# Mutating a minibinder against RsfS

The target is the ribosomal silencing factor RsfS from Eubacteriales.

Target sequence: MKLEAIEQFAAVAVDSLEDKRAIDVEVLKVTPKTTLADVFIVATGTSNTHIKTLAASVEEKLKEVHNLRPHHIEGLEAQNWVLLDYGDLIVHLMLEEDRMFYNLESLWRTSLQQV

Starting binder: MSPEEPKTKEELLELIKYRLERMEILSERKKEILVEFAEEVIEEVEGLSDEERVEYMLRKAEEYKEENNIKRLTAFLVAVLIIARDVLEFYRAQ

The two are predicted to dock like this:
């Protein structure tokens, strides 16, 4: 997947999350040192139900605009942390307490980036 | 105060186990594999530079992925990154 296409997909996902009132939407470019993905999006939902709504909105919009479907989705049972896996783009939807505890943003501020 | 600043390898491993136990996006099998991975890398990276530690841990994670035939990778690899950060921060604080 080209970087420009990934950025277009991320922009649609961000717009969708903001339209549904996600909190603190962050885009993390992770390309240089990891084989997992090129981009993470991290956003906070206020409840398990809100996270379900956010996930559904991202799915709908990426399908609508880019005909893009996730390879798989993880966390739909508990819904305190949902992962939408689009390959080089991964969307993380988390309750605030889980987001603070795992602190995914710090992955790129720490030693993982200096390599 | 949070126990996020482990001072011993045993405390580091307990922090990692605690994080993994709470990761509901992981299956119990993946949690067990990740604990074994953490146990190994905590010991093996002690004498390495930070750059060598990152390279070693990511390569070792690929070995664990292949040895255990892990096919749904997203949560597994996110957990690997969280573990690697905790290990790096531990050795930097030494």
């Amino acid at each position: 997947m080209k970087l420009e296409a990934i950025e277009q997909f991320a922009a649609v996902a961000v717009d969708s999350l903001e339209d549904k009132r996600a909190i603190d939407v962050e885009v993390l470019k992770v390309t240089p040192k990891t084989t997992l993905a090129d981009v993470f999006i991290v956003a906070t939902g206020t409840s398990n139900t809100h996270i379900k709504t956010l996930a559904a909105s991202v799915e709908e919009k990426l399908k609508e605009v880019h005909n893009l479907r996730p390879h798989h989705i993880e966390g739909l049972e508990a819904q305190n942390w949902v992962l939408l896996d689009y390959g080089d783009l991964i969307v993380h939807l988390m309750l605030e307490e889980d987001r603070m505890f795992y602190n995914l943003e710090s992955l790129w501020r720490t030693s993982l980036q200096q390599v | 105060m949070s126990p996020e600043e482990p001072k011993t390898k045993e405390e580091l491993l307990e922090l990692i186990k605690y994080r993994l136990e709470r990761m509901e996006i992981l299956s119990e099998r993946k949690k067990e594999i990740l604990v074994e991975f953490a146990e190994e890398v905590i010991e093996e990276v002690e004498g390495l530079s930070d750059e060598e530690r990152v390279e070693y841990m990511l390569r070792k994670a690929e070995e664990y992925k292949e040895e255990n035939n892990i096919k749904r990778l997203t949560a597994f690899l996110v957990a690997v990154l969280i573990i690697a950060r905790d290990v790096l921060e531990f050795y930097r604080a030494q």

Every structure and outcome here is a computed prediction, plausible but never measured.

## 1. p.Arg72Ser and p.Arg85Gln

The starting binder is our first template. Its loop residue Arg72 grazes target His72 and Glu74. Its Arg85, on helix 4, lies against target Leu107 and hydrogen-bonds to Ser106 and the backbone of Tyr102 and Asn103. With both arginines replaced, the predicted result is impaired binding. The model finds no reliable placement, so neither mutation can be singled out.

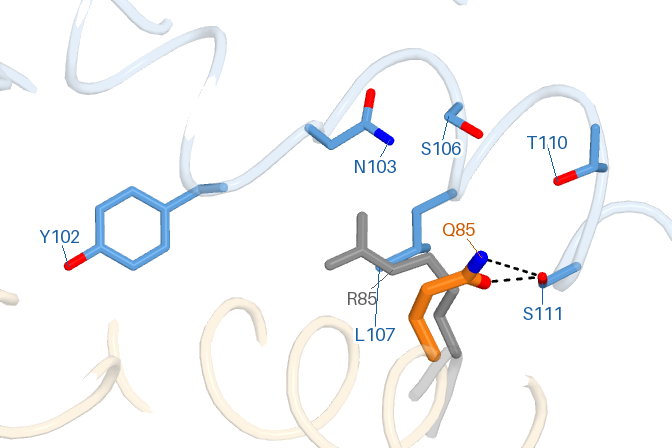
Binder p.Arg85Gln, old side chain gray and new orange, with target residues including Tyr102, Asn103 and Ser106 in blue. Dashes in these pictures mark polar contacts in a single prediction; the discussion ignores those that don't recur across predictions.

## 2. p.Val54Leu

Binder Val54, on helix 3, touches target Val115. The leucine variant's predicted affinity roughly matches the template's, and valine stays. Leucine also reaches target Leu112, but the extra hydrophobic contact apparently adds little.

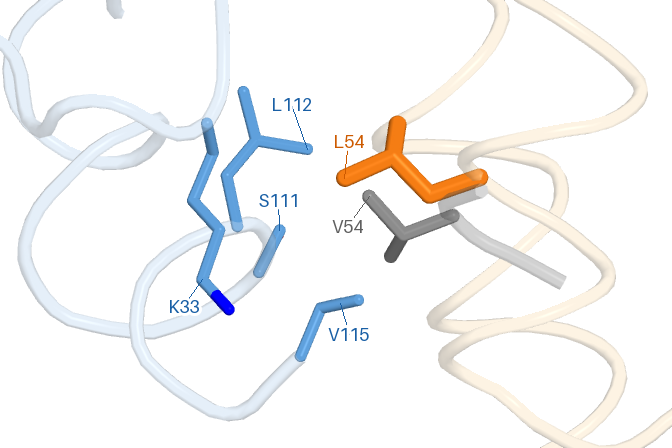
Binder p.Val54Leu with target Leu112 and Val115.

## 3. p.Ile82Met

Binder Ile82, on helix 4, sits against target Tyr102 and Leu104. Methionine here is predicted to weaken binding greatly. No dependable complex emerges; perhaps a longer, flexible chain cannot reproduce the fit of branched isoleucine.

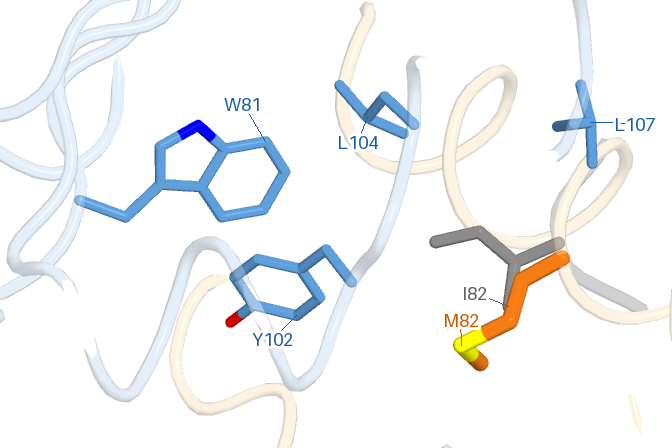
Binder p.Ile82Met with target Trp81, Tyr102 and Leu104.

## 4. p.Glu24Val

Binder Glu24, in the loop after helix 1, contacts target Ala78. Changing it to valine has no net effect on predicted binding, so the template stands. Valine touches target Ala78 and Asn80, and the result suggests the charge is dispensable.

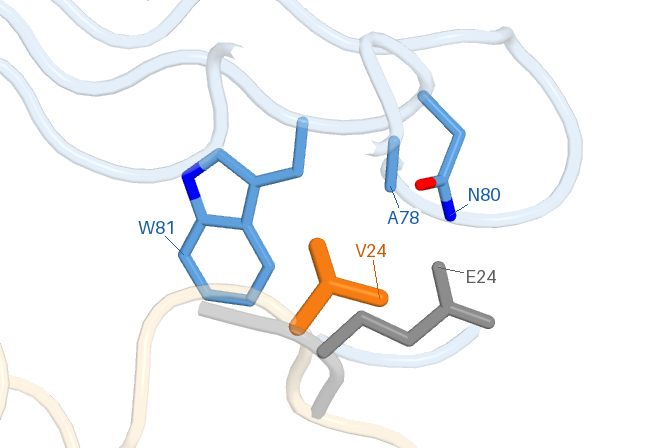
Binder p.Glu24Val with target Ala78 and Asn80.

## 5. p.Ile82Tyr

This design puts tyrosine where binder Ile82 meets target Tyr102 and Leu104. Predicted affinity falls far below the template's, and the binder cannot be placed with confidence. Taken with methionine, this suggests a snug site that needs a compact side chain.

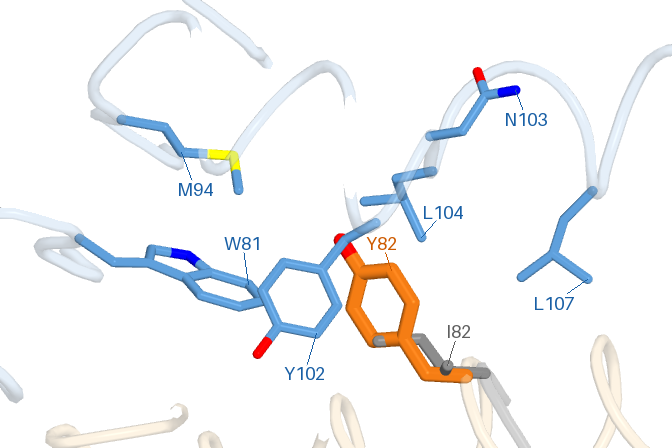
Binder p.Ile82Tyr with target Trp81, Met94, Tyr102 and Leu104.

## 6. p.Met23Leu and p.Glu24Asp

In the binder loop, Met23 rests on target Trp81 and Tyr102, its backbone hydrogen-bonding to the latter, while Glu24 touches target Ala78. The two mutations weaken modelled binding and leave the docking uncertain. Since position 24 tolerates valine, I suspect the loss of pliable methionine against the aromatic rings, though neither mutation is tested alone.

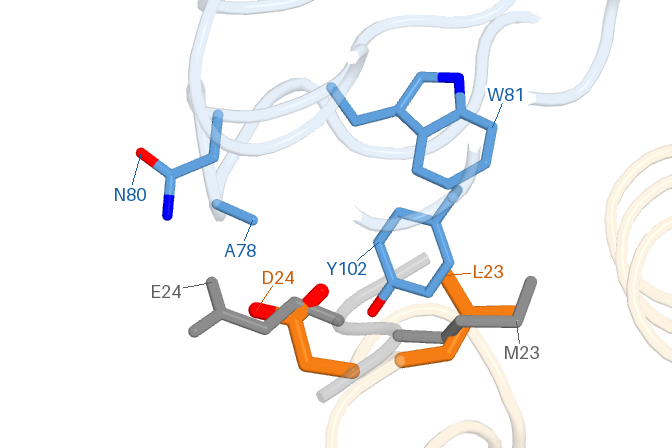
Binder p.Met23Leu and p.Glu24Asp with target Ala78, Trp81 and Tyr102.

## 7. p.Leu81Asp

Binder Leu81, on helix 4, leans on target Leu107. With aspartate there, the expected consequence is poorer binding. The new residue contacts target Leu107, Trp108 and Leu112, and a carboxylate among these nonpolar groups probably sheds water without compensation. Binder Thr74 also loses its hydrogen bond to target His72.

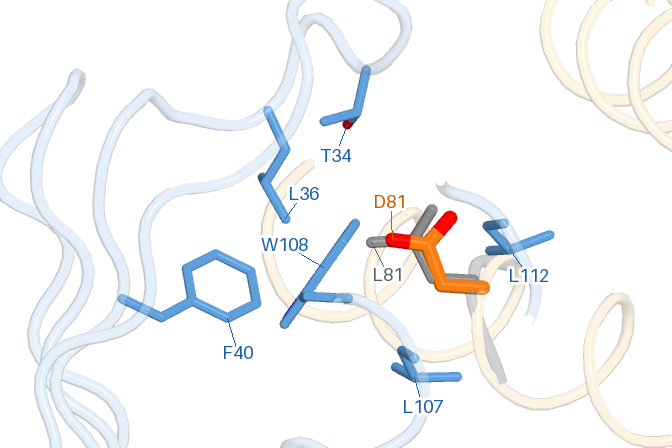
Binder p.Leu81Asp with target Leu107, Trp108 and Leu112.

## 8. p.Leu77Gly

Binder Leu77, also on helix 4, packs against target Leu36. The glycine variant has about the template's computed affinity and is not kept. Glycine only brushes that leucine, and binder Glu51 leaves target Val115, so these contacts seem to contribute little here.

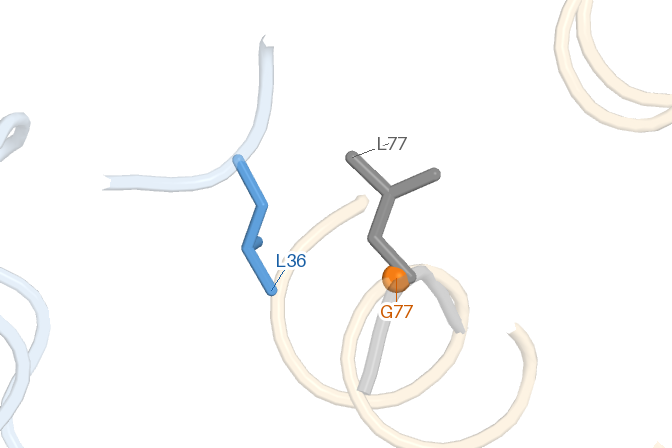
Binder p.Leu77Gly with target Leu36.

## 9. p.Arg85Gln

Binder Arg85, which hydrogen-bonds to target Tyr102, Asn103 and Ser106, is now mutated alone. The predicted effect is to weaken binding. Glutamine still touches target Leu107 and bonds to Ser111, but the original hydrogen bonds vanish, as does the one from binder Thr74 to target His72. A short, neutral amide probably cannot match arginine's reach and multiple donors.

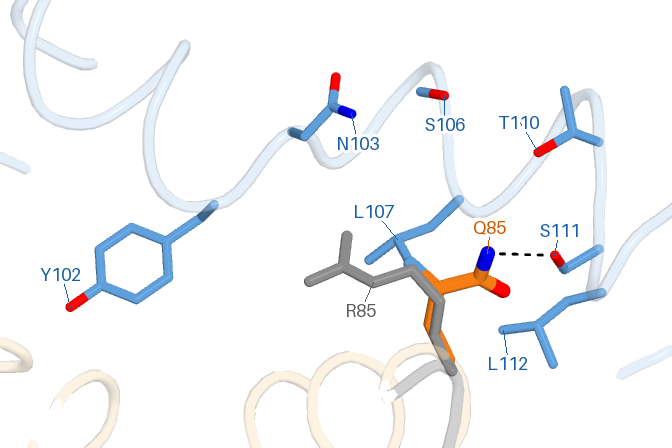
Binder p.Arg85Gln with target Tyr102, Asn103, Ser106 and Ser111.

## 10. p.Glu67Lys and p.Leu73Lys

Neither binder Glu67, on helix 3, nor Leu73, on helix 4, touches the target consistently. Making both lysine enhances predicted binding, and this design becomes the template.

Binder Lys73 just reaches target Thr35, while Lys67 has no stable partner. Binder Arg72 gains a hydrogen bond to target His72 and a salt bridge to Glu74, which binder Ile25 now touches too. Binder Arg22 loses target Phe101, and binder Thr74 its bond to target His72. Added positive charge may suit this partly acidic surface, but the two mutations cannot be separated.

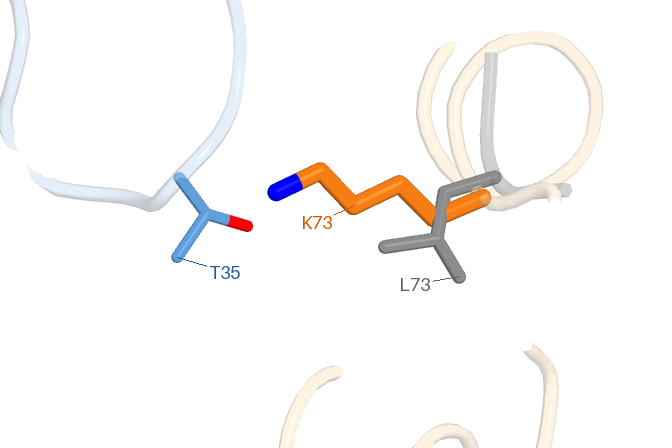
Binder p.Leu73Lys with target Thr35.

## 11. p.Leu77Gly and p.Val78Leu

On binder helix 4, Leu77 contacts target Leu36, and Val78 contacts target Trp81 and His92. The double variant's predicted affinity drops sharply. Binder Leu78 keeps the same partners and Gly77 skims target Leu36 and Phe40, which hardly explains the loss. Glycine is tolerated in the earlier template, so crowding by leucine is the likelier cause, although the combination may matter.

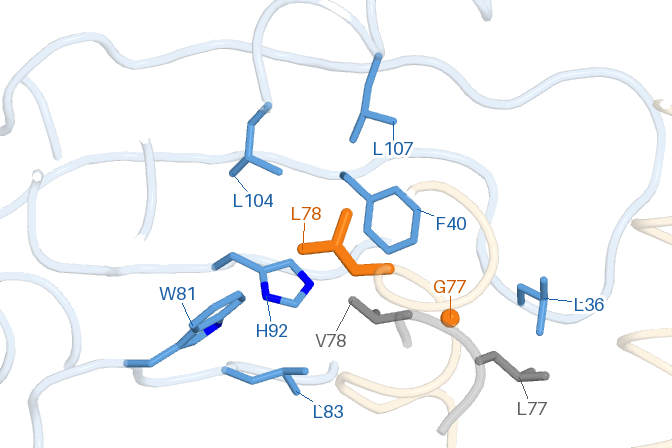
Binder p.Leu77Gly and p.Val78Leu with target Leu36, Phe40, Trp81 and His92.

## 12. p.Ile25Met

Binder Ile25, in the loop, lies against target Glu74 and Trp81. Methionine strengthens predicted binding and is carried forward. It keeps both partners and adds target Leu83, suggesting that a longer, unbranched chain fills this surface better. Binder Arg72 gives up target His72 and Glu74, but the backbone of binder Ala75 now bonds to that glutamate. Binder Arg22 and Val54 pick up target Phe101 and Val115, respectively.

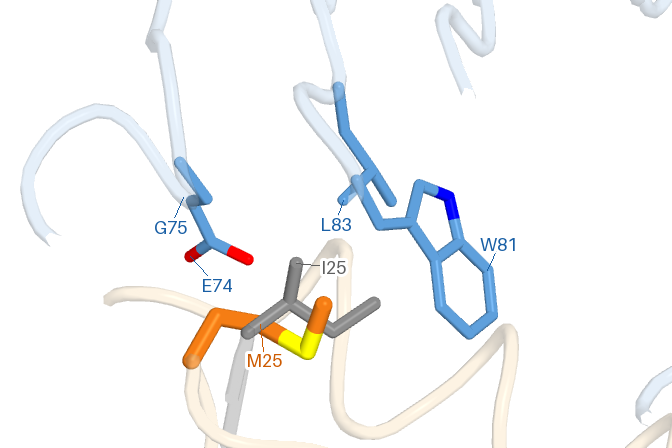
Binder p.Ile25Met with target Glu74, Trp81 and Leu83.

## 13. p.Arg19Asn and p.Glu24Arg

Binder Arg19, on helix 1, packs and hydrogen-bonds with target Phe101 and Tyr102; binder Glu24 touches target Ala78. Changing both brings a predicted impairment of binding. Asparagine loses the bond to target Phe101's backbone and the packing against Tyr102, while binder Arg24 adds target Asn80. The shortening at position 19 plausibly does the damage, but is not isolated.

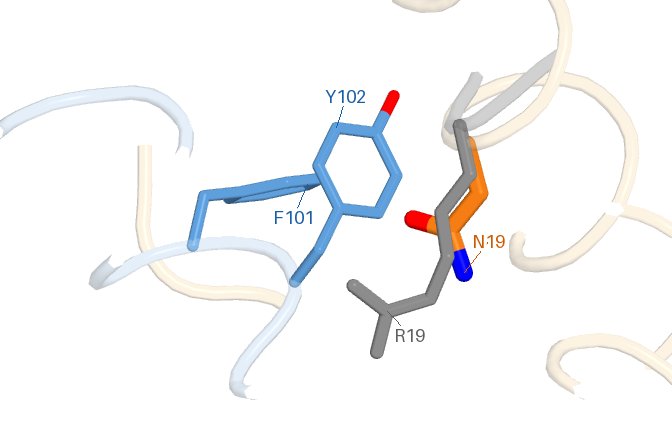
Binder p.Arg19Asn with target Phe101 and Tyr102.

## 14. p.Met25Ile and p.Glu51Lys

Binder Met25 spans target Glu74, Trp81 and Leu83, and binder Glu51, on helix 3, touches target Val115. This variant's computed affinity is lower than the template's. Isoleucine loses target Leu83, lysine finds no lasting contact, and target Glu74 trades its bond with binder Ala75 for a salt bridge with binder Arg72. Reversing design 12 could explain this, though the lysine may contribute.

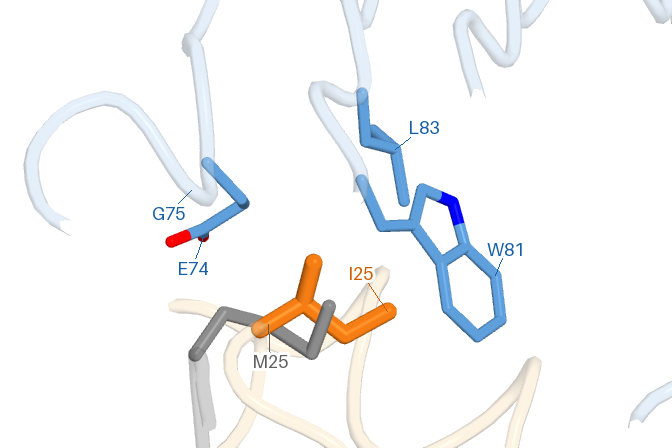
Binder p.Met25Ile with target Glu74, Trp81 and Leu83.

## 15. p.Ala61Gly

Binder Ala61, on helix 3, has no persistent contact with the target. Glycine is predicted to strengthen binding and joins the template. It makes no steady contact either, so the interface offers no explanation, and glycine usually destabilizes a helix.

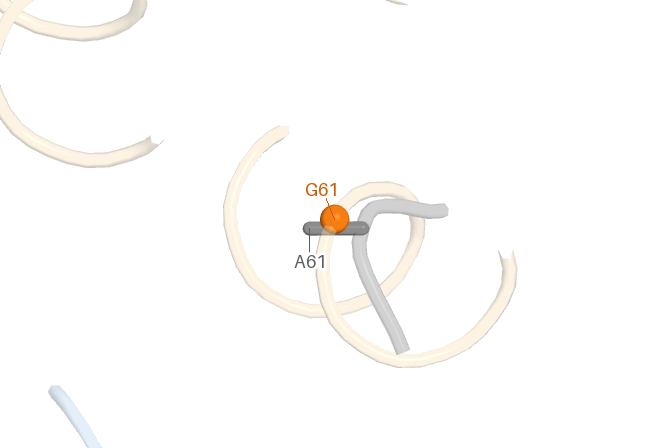
Binder p.Ala61Gly, with no target residue near enough to draw.

## 16. p.Glu89Leu

Binder Glu89, on helix 4, hydrogen-bonds to target Ser111. Swapping in leucine has no net effect on expected binding, and glutamate stays. Binder Leu89 and Arg85 now touch target Thr110, but binder Leu81 loses target Trp108 and binder Leu88 loses target Ser111. The gains and losses may cancel.

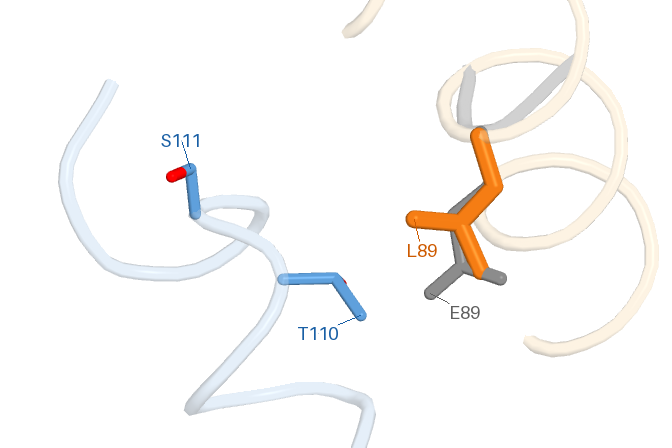
Binder p.Glu89Leu with target Thr110 and Ser111.

## The final design and what RsfS wants

Design 15 is the best overall. It carries p.Ile25Met, p.Ala61Gly, p.Glu67Lys and p.Leu73Lys, and is predicted to bind far better than the start, through a confidently modelled interface.

Final binder: MSPEEPKTKEELLELIKYRLERMEMLSERKKEILVEFAEEVIEEVEGLSDEERVEYMLRKGEEYKEKNNIKRKTAFLVAVLIIARDVLEFYRAQ

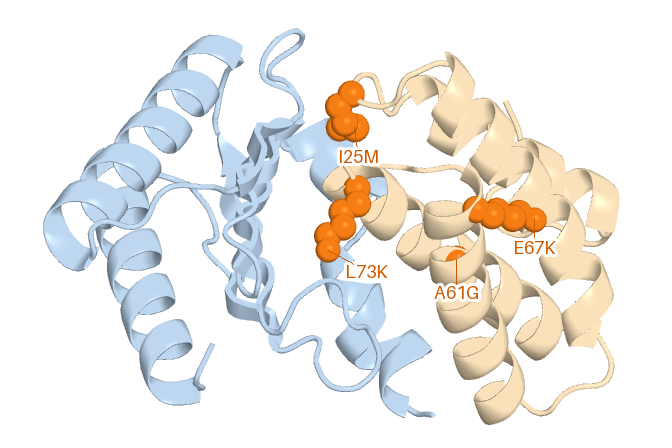
The final complex, target pale blue and binder pale orange, with side chains that differ from the start as orange spheres.

The predictions favor a closely fitted hydrophobic face on binder helix 4: Val78 against target Trp81 and His92, Leu81 against target Phe40, Leu107 and Trp108, and compact Ile82 against target Tyr102 and Leu104. In the binder loop, they favor flexible methionine at 25, and probably at 23, against target Trp81.

For polar contacts, they favor the long hydrogen-bond donor Arg85, and probably Arg19, reaching from the binder to the target backbone between Phe101 and Asn103. Binder Thr74 also bonds to target Asp85, but is never varied. The binder's Lys67 and Lys73 pair and its Gly61 help for less clear reasons, while positions 24, 54, 77 and 89 each tolerate a substitution without benefit.

On the binder, the predictions argue against longer or bulkier residues at 82, a carboxylate at 81, shortening Arg85, and combining leucine at 78 with glycine at 77.